Client: The target is sporulation protein YabP from Eubacteriales: MTEEKNTNRLPHQIILDNRKNLSVSGVENIESFDDNTIILITSMGELTIRGTELHITKSNVETGELIMDGSITDLIYTERVPKKETSGKLFGRLFGA

The starting design is a 72-residue minibinder: SIAVIRKLERLLRKFRKHLREVGAELEAAKAAGSPGGRRRARELKRKYDLLKNLIGILEEELEEAEEEYAAQ

Backbone model:
């Protein structure tokens, strides 16, 4: 069963050292990398990271790890935003009716 | 693995597109020449630099993944 094939995926952790070095695991996607704001999709929800002078020092897409340096000001979790509704599909059905 | 390479390629396509968009906005803000345009240009430059950094890291990761795959 493929649904359980990810049992070796790391759990989600963040390790913030002196608000300057941030390690994030359990990263499923880099949603946005924008304007000193980074939005990550994690196994525990959407994580918004805000700061100044951020730079990525290490990435491992296979393990879902991301490490960065800078001045971290905010770490904010929000519930996972549902994917865009099937608006194209839904609206296409309405037109086709 | 191939899956890792494909994911890195997807991420790079997304962020290279974003970099081009930010670059175009940056040039437009610089061309405006107003105080608001200069402030906007500074903000866009910071975003541009962050994207370049991420892209560079992902490019290195892709190279490593490709080398590892070729060695198998």
């Amino acid at each position: 069963m493929t649904e359980e094939k990810n049992t070796n995926r790391l759990p989600h952790q963040i390790i913030l050292d002196n608000r300057k070095n941030l390690s994030v695991s359990g990263v499923e996607n880099i949603e946005s990398f924008d304007d000193n704001t980074i939005i990550l999709i994690t196994s525990m929800g959407e994580l918004t990271i805000r700061g100044t002078e951020l730079h990525i020092t290490k990435s491992n897409v296979e393990t879902g790890e991301l490490i960065m340096d800078g001045s971290i000001t905010d770490l904010i979790y929000t519930e996972r935003v549902p994917k865009k509704e099937t608006s194209g599909k839904l609206f296409g059905r309405l037109f086709g009716a | 693995s191939i899956a890792v390479i494909r994911k890195l390629e997807r991420l790079l396509r997304k962020f290279r597109k974003h970099l081009r968009e930010v670059g175009a906005e940056l040039e437009a803000a610089k061309a405006a020449g107003s105080p608001g345009g200069r402030r906007r240009a500074r903000e866009l430059k910071r975003k541009y630099d962050l994207l370049k950094n991420l892209i560079g890291i992902l490019e290195e990761e892709l190279e490593e993944a490709e080398e590892e795959y070729a060695a198998q």

How does it sit on the target?

Consultant: Every structure and binding outcome here is a computational prediction, not a measurement. Two binder helices lie against two mostly strand-like stretches of the target, Glu28 to Asp35 and His55 to Glu62.

On the binder's first helix, Lys7 and Lys14 hydrogen-bond to the target backbone, Val4 and Leu8 meet target Glu62 and Val61 respectively, and Phe15 rests on target Ile30 and Phe33. On the second, Lys47 forms a salt bridge with target Asp34, while Leu50, Leu51 and Leu54 gather around target Phe33. Binder Asn53, Ile57 and Glu61 follow the target from His55 to Val61.

Client: In round 1, is predicted binding lower or higher after the binder mutations V4T and K7Q?

Consultant: Higher, so this becomes the template, the best design so far and the base for new mutations. Binder Thr4 keeps valine's contact with target Glu62 and adds Val61. Gln7, like the lysine, touches target Val61 and hydrogen-bonds to the Glu28 backbone. Binder Leu54 also gains target Ile56. Threonine may suit a spot between a hydrophobic and a charged neighbour, but neither mutation can take the credit alone.

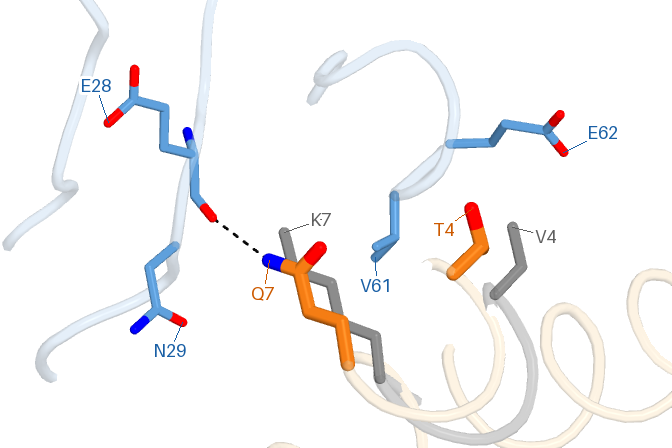
V4T and K7Q by target Glu28, Asn29, Val61 and Glu62, with old side chains gray, new ones orange and target residues blue. Throughout, dashed lines are the polar contacts of just the one model drawn; the text goes by what most predictions agree on, which may be fewer bonds.

Client: Does the binder bind better with H18K and I57V in round 2?

Consultant: No, it is predicted to bind about the same, and the template stays. Binder His18 only grazes target Phe33 and Asp34, and Lys18 makes no lasting contact. The smaller Val57 keeps target Ile56 and Ser59, trading Thr57 for Lys58. Elsewhere, packing is both gained and lost, and binder Gln7 loses its hydrogen bond, so the changes may cancel.

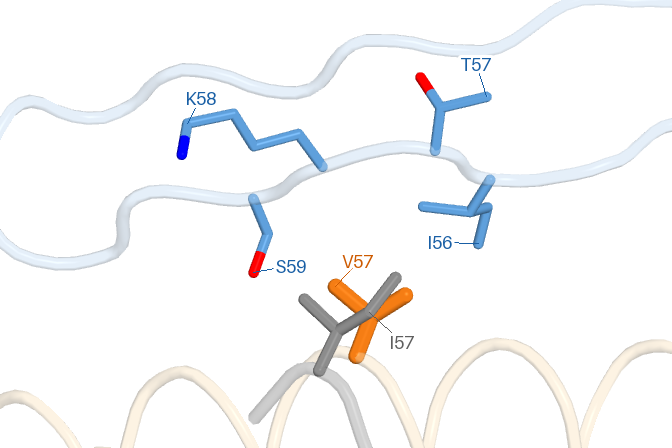
I57V beside target Ile56, Thr57, Lys58 and Ser59.

Client: How does round 3, L11Y with K14Q, stack up against the template?

Consultant: Roughly level in the predictions, so neither is kept. Binder Tyr11 settles against target Val61, which leucine only brushes. Gln14 gives up lysine's hydrogen bonds to the backbone of target Ile30 and Glu31, and binder Gln7 loses its bond too. Added packing may offset the missing polar contacts.

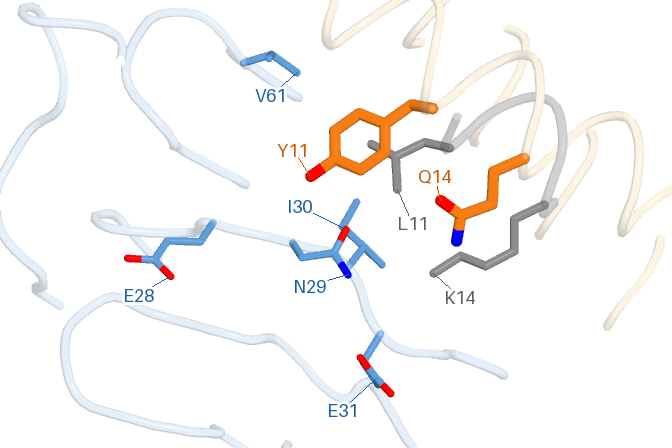
L11Y and K14Q near target Glu28 to Glu31 and Val61.

Client: Would T4Y and R46K, in round 4, be worth keeping?

Consultant: No, predicted binding declines sharply. In the template, Thr4 lies against target Val61 and Glu62, and Arg46 forms a salt bridge with target Asp35. The variant has no reliable placement, so its contacts are unknown. Tyrosine may be too bulky, or lysine may keep the charge without matching arginine's reach.

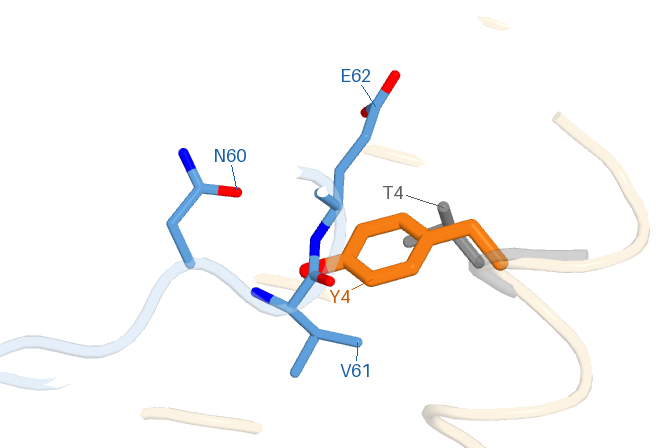
T4Y laid onto the template's pose, near target Asn60, Val61 and Glu62.

Client: Is binding lower or higher after T4N and E61L in round 5?

Consultant: Much lower, as modelled. Binder Glu61 normally lies along target Ser59 to Val61, hydrogen-bonding to Ser59 and the Val61 backbone. A leucine side chain can make neither bond. That is a plausible cause, but no trustworthy pose emerges, and binder Thr4 is replaced too.

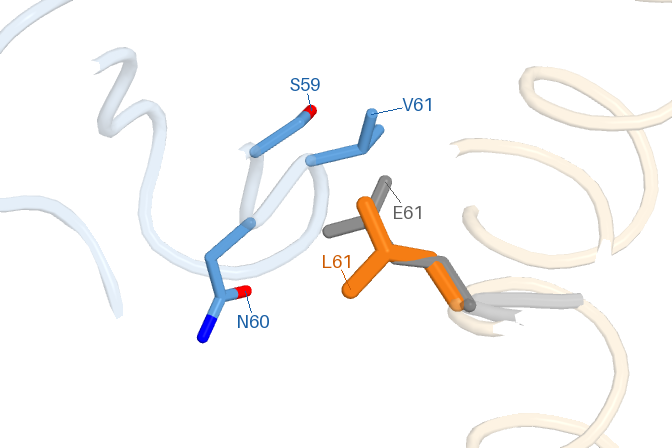
E61L overlaid on the template's pose, with target Ser59, Asn60 and Val61.

Client: Does round 6, with T4R and I57Y, bind better?

Consultant: No, the prediction is far worse. The template's Ile57 fits against target Ile56, Thr57 and Ser59, and its Thr4 against target Val61 and Glu62. Both replacements are larger and may crowd the target, though the variant's position is too uncertain to show it.

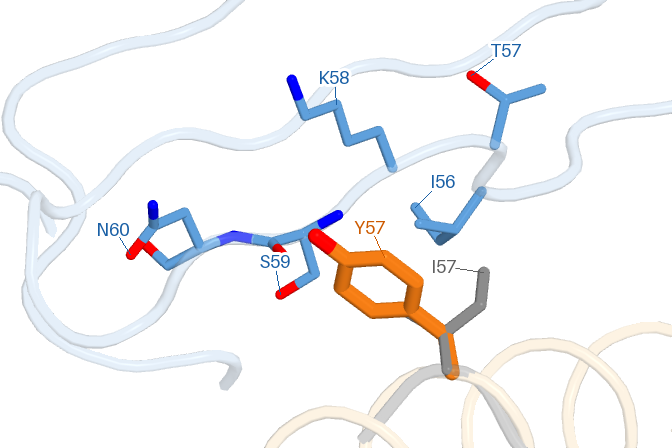
I57Y placed on the template's pose, alongside target Ile56 to Asn60.

Client: Where do L11I and K47N put round 7 relative to the template?

Consultant: Far behind it in predicted binding. Binder Ile11 packs against target Val61, but the short, neutral Asn47 hardly reaches target Asp34, and lysine's salt bridge is gone. Binder Leu50 gains contact with that aspartate, while Glu61 loses its packing against target Ser59. The lost charge pair may matter, though it is not tested alone.

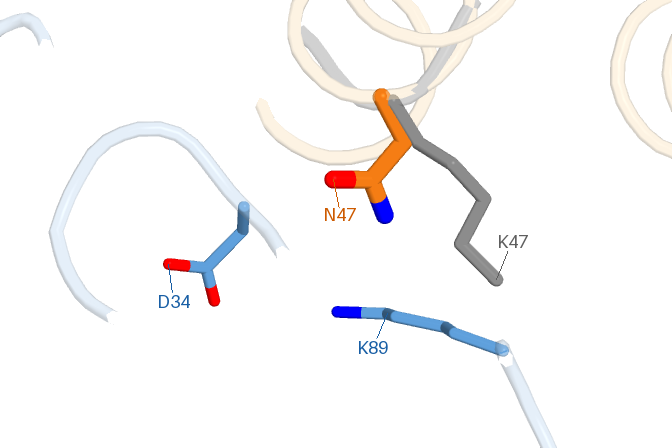
K47N with the old binder laid onto the new pose, near target Asp34 and Lys89.

Client: If round 8's Q7H and L54D were adopted, would they be worth keeping?

Consultant: No, computed binding falls steeply. Binder Leu54 sits on target Phe33 and Ile56 in the template, and burying aspartate's charge against these hydrophobic residues is likely costly. His7 might also lose glutamine's bond to target Glu28. There is no dependable pose in which to check either idea.

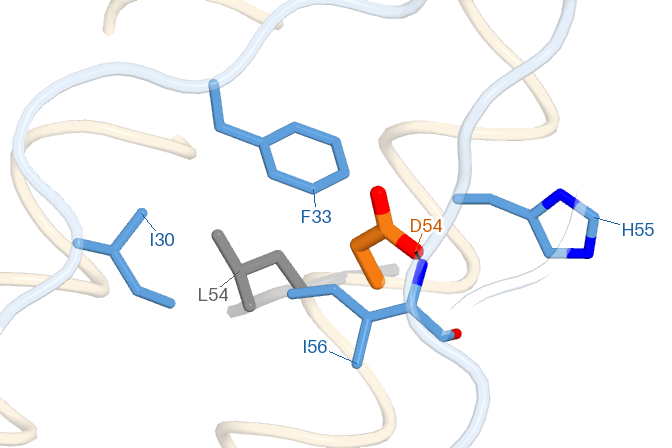
L54D among target Ile30, Phe33, His55 and Ile56.

Client: Round 9 brings L54K and E68L. Is binding lower or higher?

Consultant: It is predicted to be far lower, with no convincing placement. Binder Glu68 has no steady target contact to lose, so suspicion falls on position 54. The patch formed by target Phe33 and Ile56 probably suits a positive charge no better than a negative one.

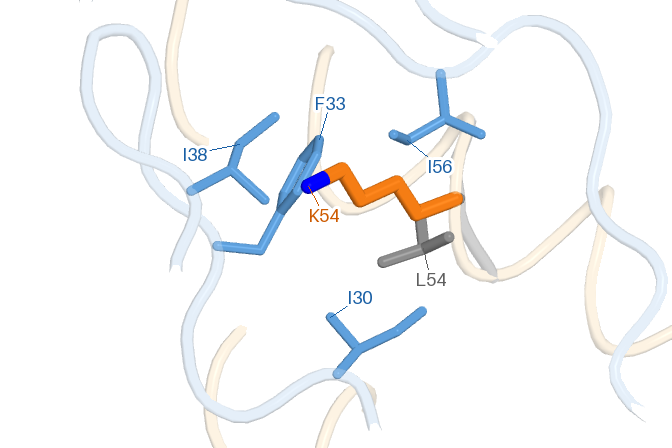
L54K set onto the template's pose, with target Ile30, Phe33, Ile38 and Ile56.

Client: Is binding better with N53G and L54F in round 10?

Consultant: No, it is expected to be about the same, and the template stands. Binder Phe54 keeps target Phe33 and Ile56 and reaches Ile30 as well. Gly53 loses asparagine's hydrogen bond to the target Ile56 backbone, and binder Ile57 slips off target Ile56 and Ser59. The patch seems to accept a larger hydrophobic side chain, with any benefit perhaps cancelled by those losses.

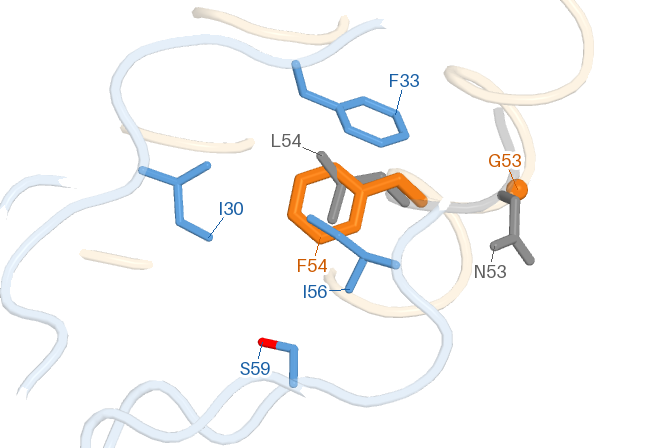
N53G and L54F near target Ile30, Phe33, Ile56 and Ser59.

Client: How does round 11, H18V with L58F, compare with the template?

Consultant: It is modelled far behind. Binder Phe58 presses on target Ser59 and Val61, which leucine only skims, and on target Phe95. Position 18 goes from grazing target Phe33 and Asp34 to grazing Phe91. The binder shifts, and its Gln7 and Lys14 lose their bonds to the target backbone. The new packing may come at the price of the first helix's alignment.

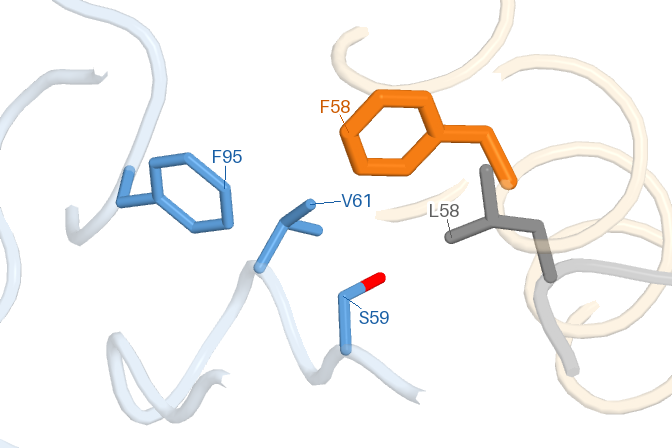
L58F with target Ser59, Val61 and Phe95.

Client: Are K14H and E61T worth adopting in round 12?

Consultant: No, predicted binding drops a long way. Both mutations replace hydrogen-bonding residues: binder Lys14 holds the backbone of target Ile30 and Glu31, and binder Glu61 holds target Ser59 and Val61. The variant cannot be placed with confidence. Since round 3 loses the Lys14 bonds and stays level, threonine's short reach at 61 is the likelier problem.

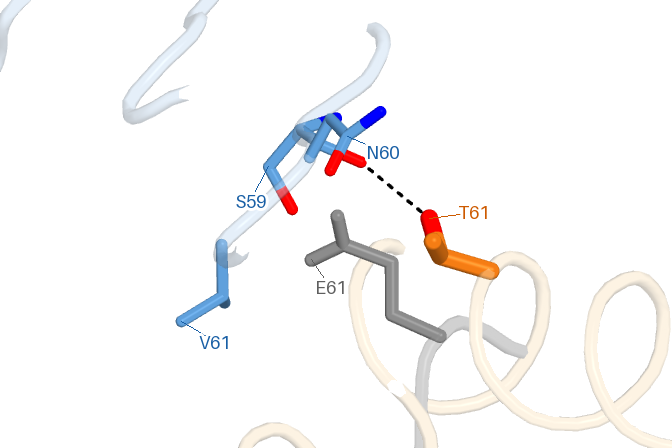
E61T beside target Ser59, Asn60 and Val61.

Client: Do N53Q and L54P lower or raise binding in round 13?

Consultant: They lower it greatly in the prediction, leaving the pose unresolved. Proline lacks the backbone hydrogen a helix needs, so it may distort the binder just where Leu54 meets target Phe33 and Ile56. The longer Gln53 may also miss asparagine's bond to the target backbone.

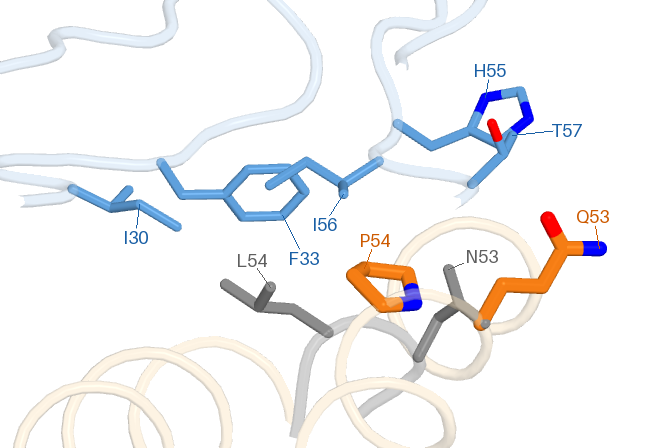
N53Q and L54P near target Ile30, Phe33 and His55 to Thr57.

Client: Does the binder do better with K47Y and L50W in round 14?

Consultant: No, its computed binding is much worse. Tyrosine cannot reproduce binder Lys47's salt bridge with target Asp34, and tryptophan may overfill the space where binder Leu50 meets the target's Phe33, Leu54 and His55. With no credible pose for the variant, both remain inferences.

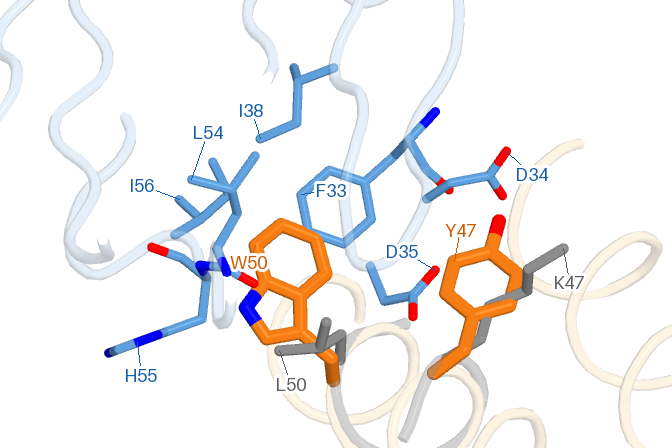
K47Y and L50W laid onto the template's pose, by target residues including Phe33, Asp34, Asp35 and His55.

Client: How does round 15, L51Y with E61A, measure up?

Consultant: Far behind the template, by prediction. Alanine cannot make binder Glu61's hydrogen bonds to target Ser59 and Val61, and tyrosine adds bulk where binder Leu51 touches target Phe33. Either could be responsible, and the new contacts are too uncertain to read.

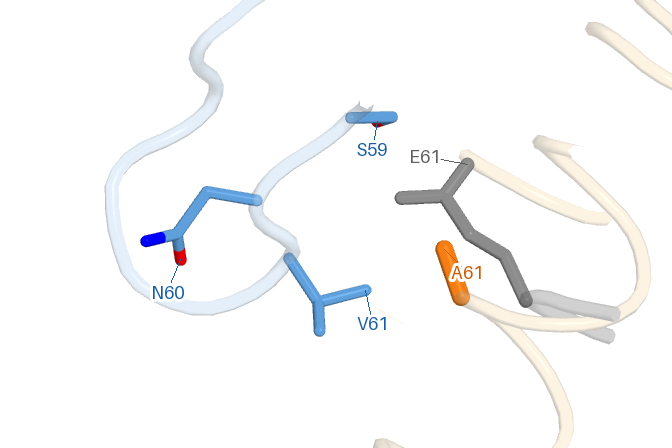
E61A next to target Ser59, Asn60 and Val61.

Client: Would L11N and E61I be worth carrying forward from round 16?

Consultant: No, expected binding declines heavily, and no clear pose is found. Binder Leu11 only lightly touches target Asn29, Ile30 and Val61, whereas isoleucine at 61 removes a hydrogen-bonding group. Leucine, threonine, alanine and isoleucine there all accompany large losses, which points to a need for glutamate, although each comes with a second mutation.

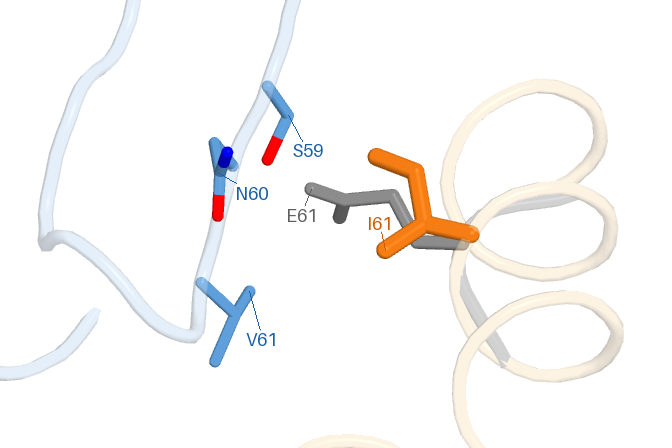
E61I superposed on the template's pose, with target Ser59, Asn60 and Val61.

Client: In round 17, is binding lower or higher after G23A and L50A?

Consultant: Much higher in the prediction, and this becomes the template. Binder Ala50 keeps target Phe33, gives up the target's Leu54 and His55, and gains its Asp35. A small side chain may let the helix seat more comfortably. Binder position 23 has no steady target contact before or after, but alanine favors a helix more than glycine does and may steady the fold. The contacts alone do not explain the gain, and the two effects are not separated.

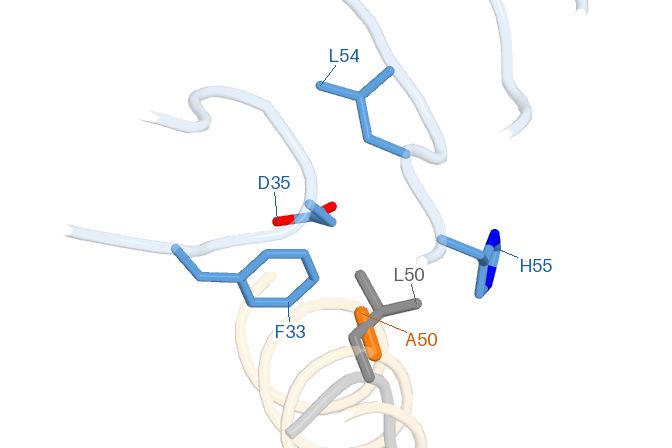
L50A among target Phe33, Asp35, Leu54 and His55.

Client: Which design is best overall?

Consultant: The one carrying V4T, K7Q, G23A and L50A, which has a confidently modelled interface and is predicted to bind far better than the start: SIATIRQLERLLRKFRKHLREVAAELEAAKAAGSPGGRRRARELKRKYDALKNLIGILEEELEEAEEEYAAQ

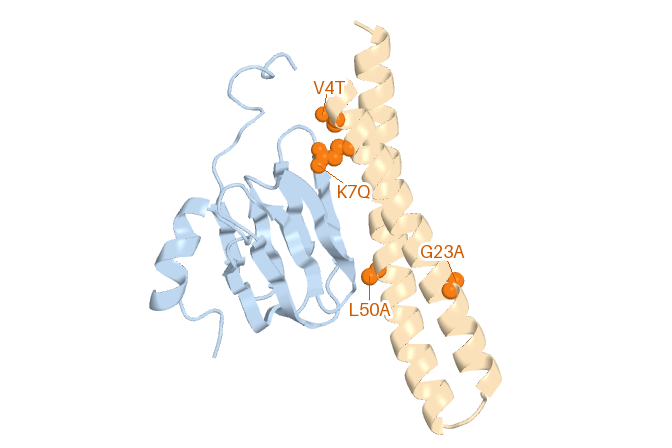
The whole final complex, with the target pale blue, the binder pale orange and side chains that differ from the start as orange spheres.

Client: What does this target want from a binder?

Consultant: The predictions favor a hydrophobic centre, with binder Phe15, Leu51 and Leu54 covering target Phe33 and its neighbours Ile30 and Ile56. Phenylalanine appears tolerated at binder position 54, and valine in place of isoleucine at 57. Alanine at 50 is favored together with alanine at 23.

Around that centre, they favor polar side chains that reach the target backbone: binder Gln7, Lys14, Asn53 and, apparently most of all, Glu61. They also favor keeping binder Lys47 beside target Asp34, with Thr4 and Leu8 at the target's Val61 and Glu62 loop.

They disfavor designs with charge or proline at binder position 54, replacements for Glu61, a neutral residue at 47, or much bulkier side chains at 4, 50, 51, 57 or 58. Because the mutations all come in pairs, each of these single-position preferences remains an inference.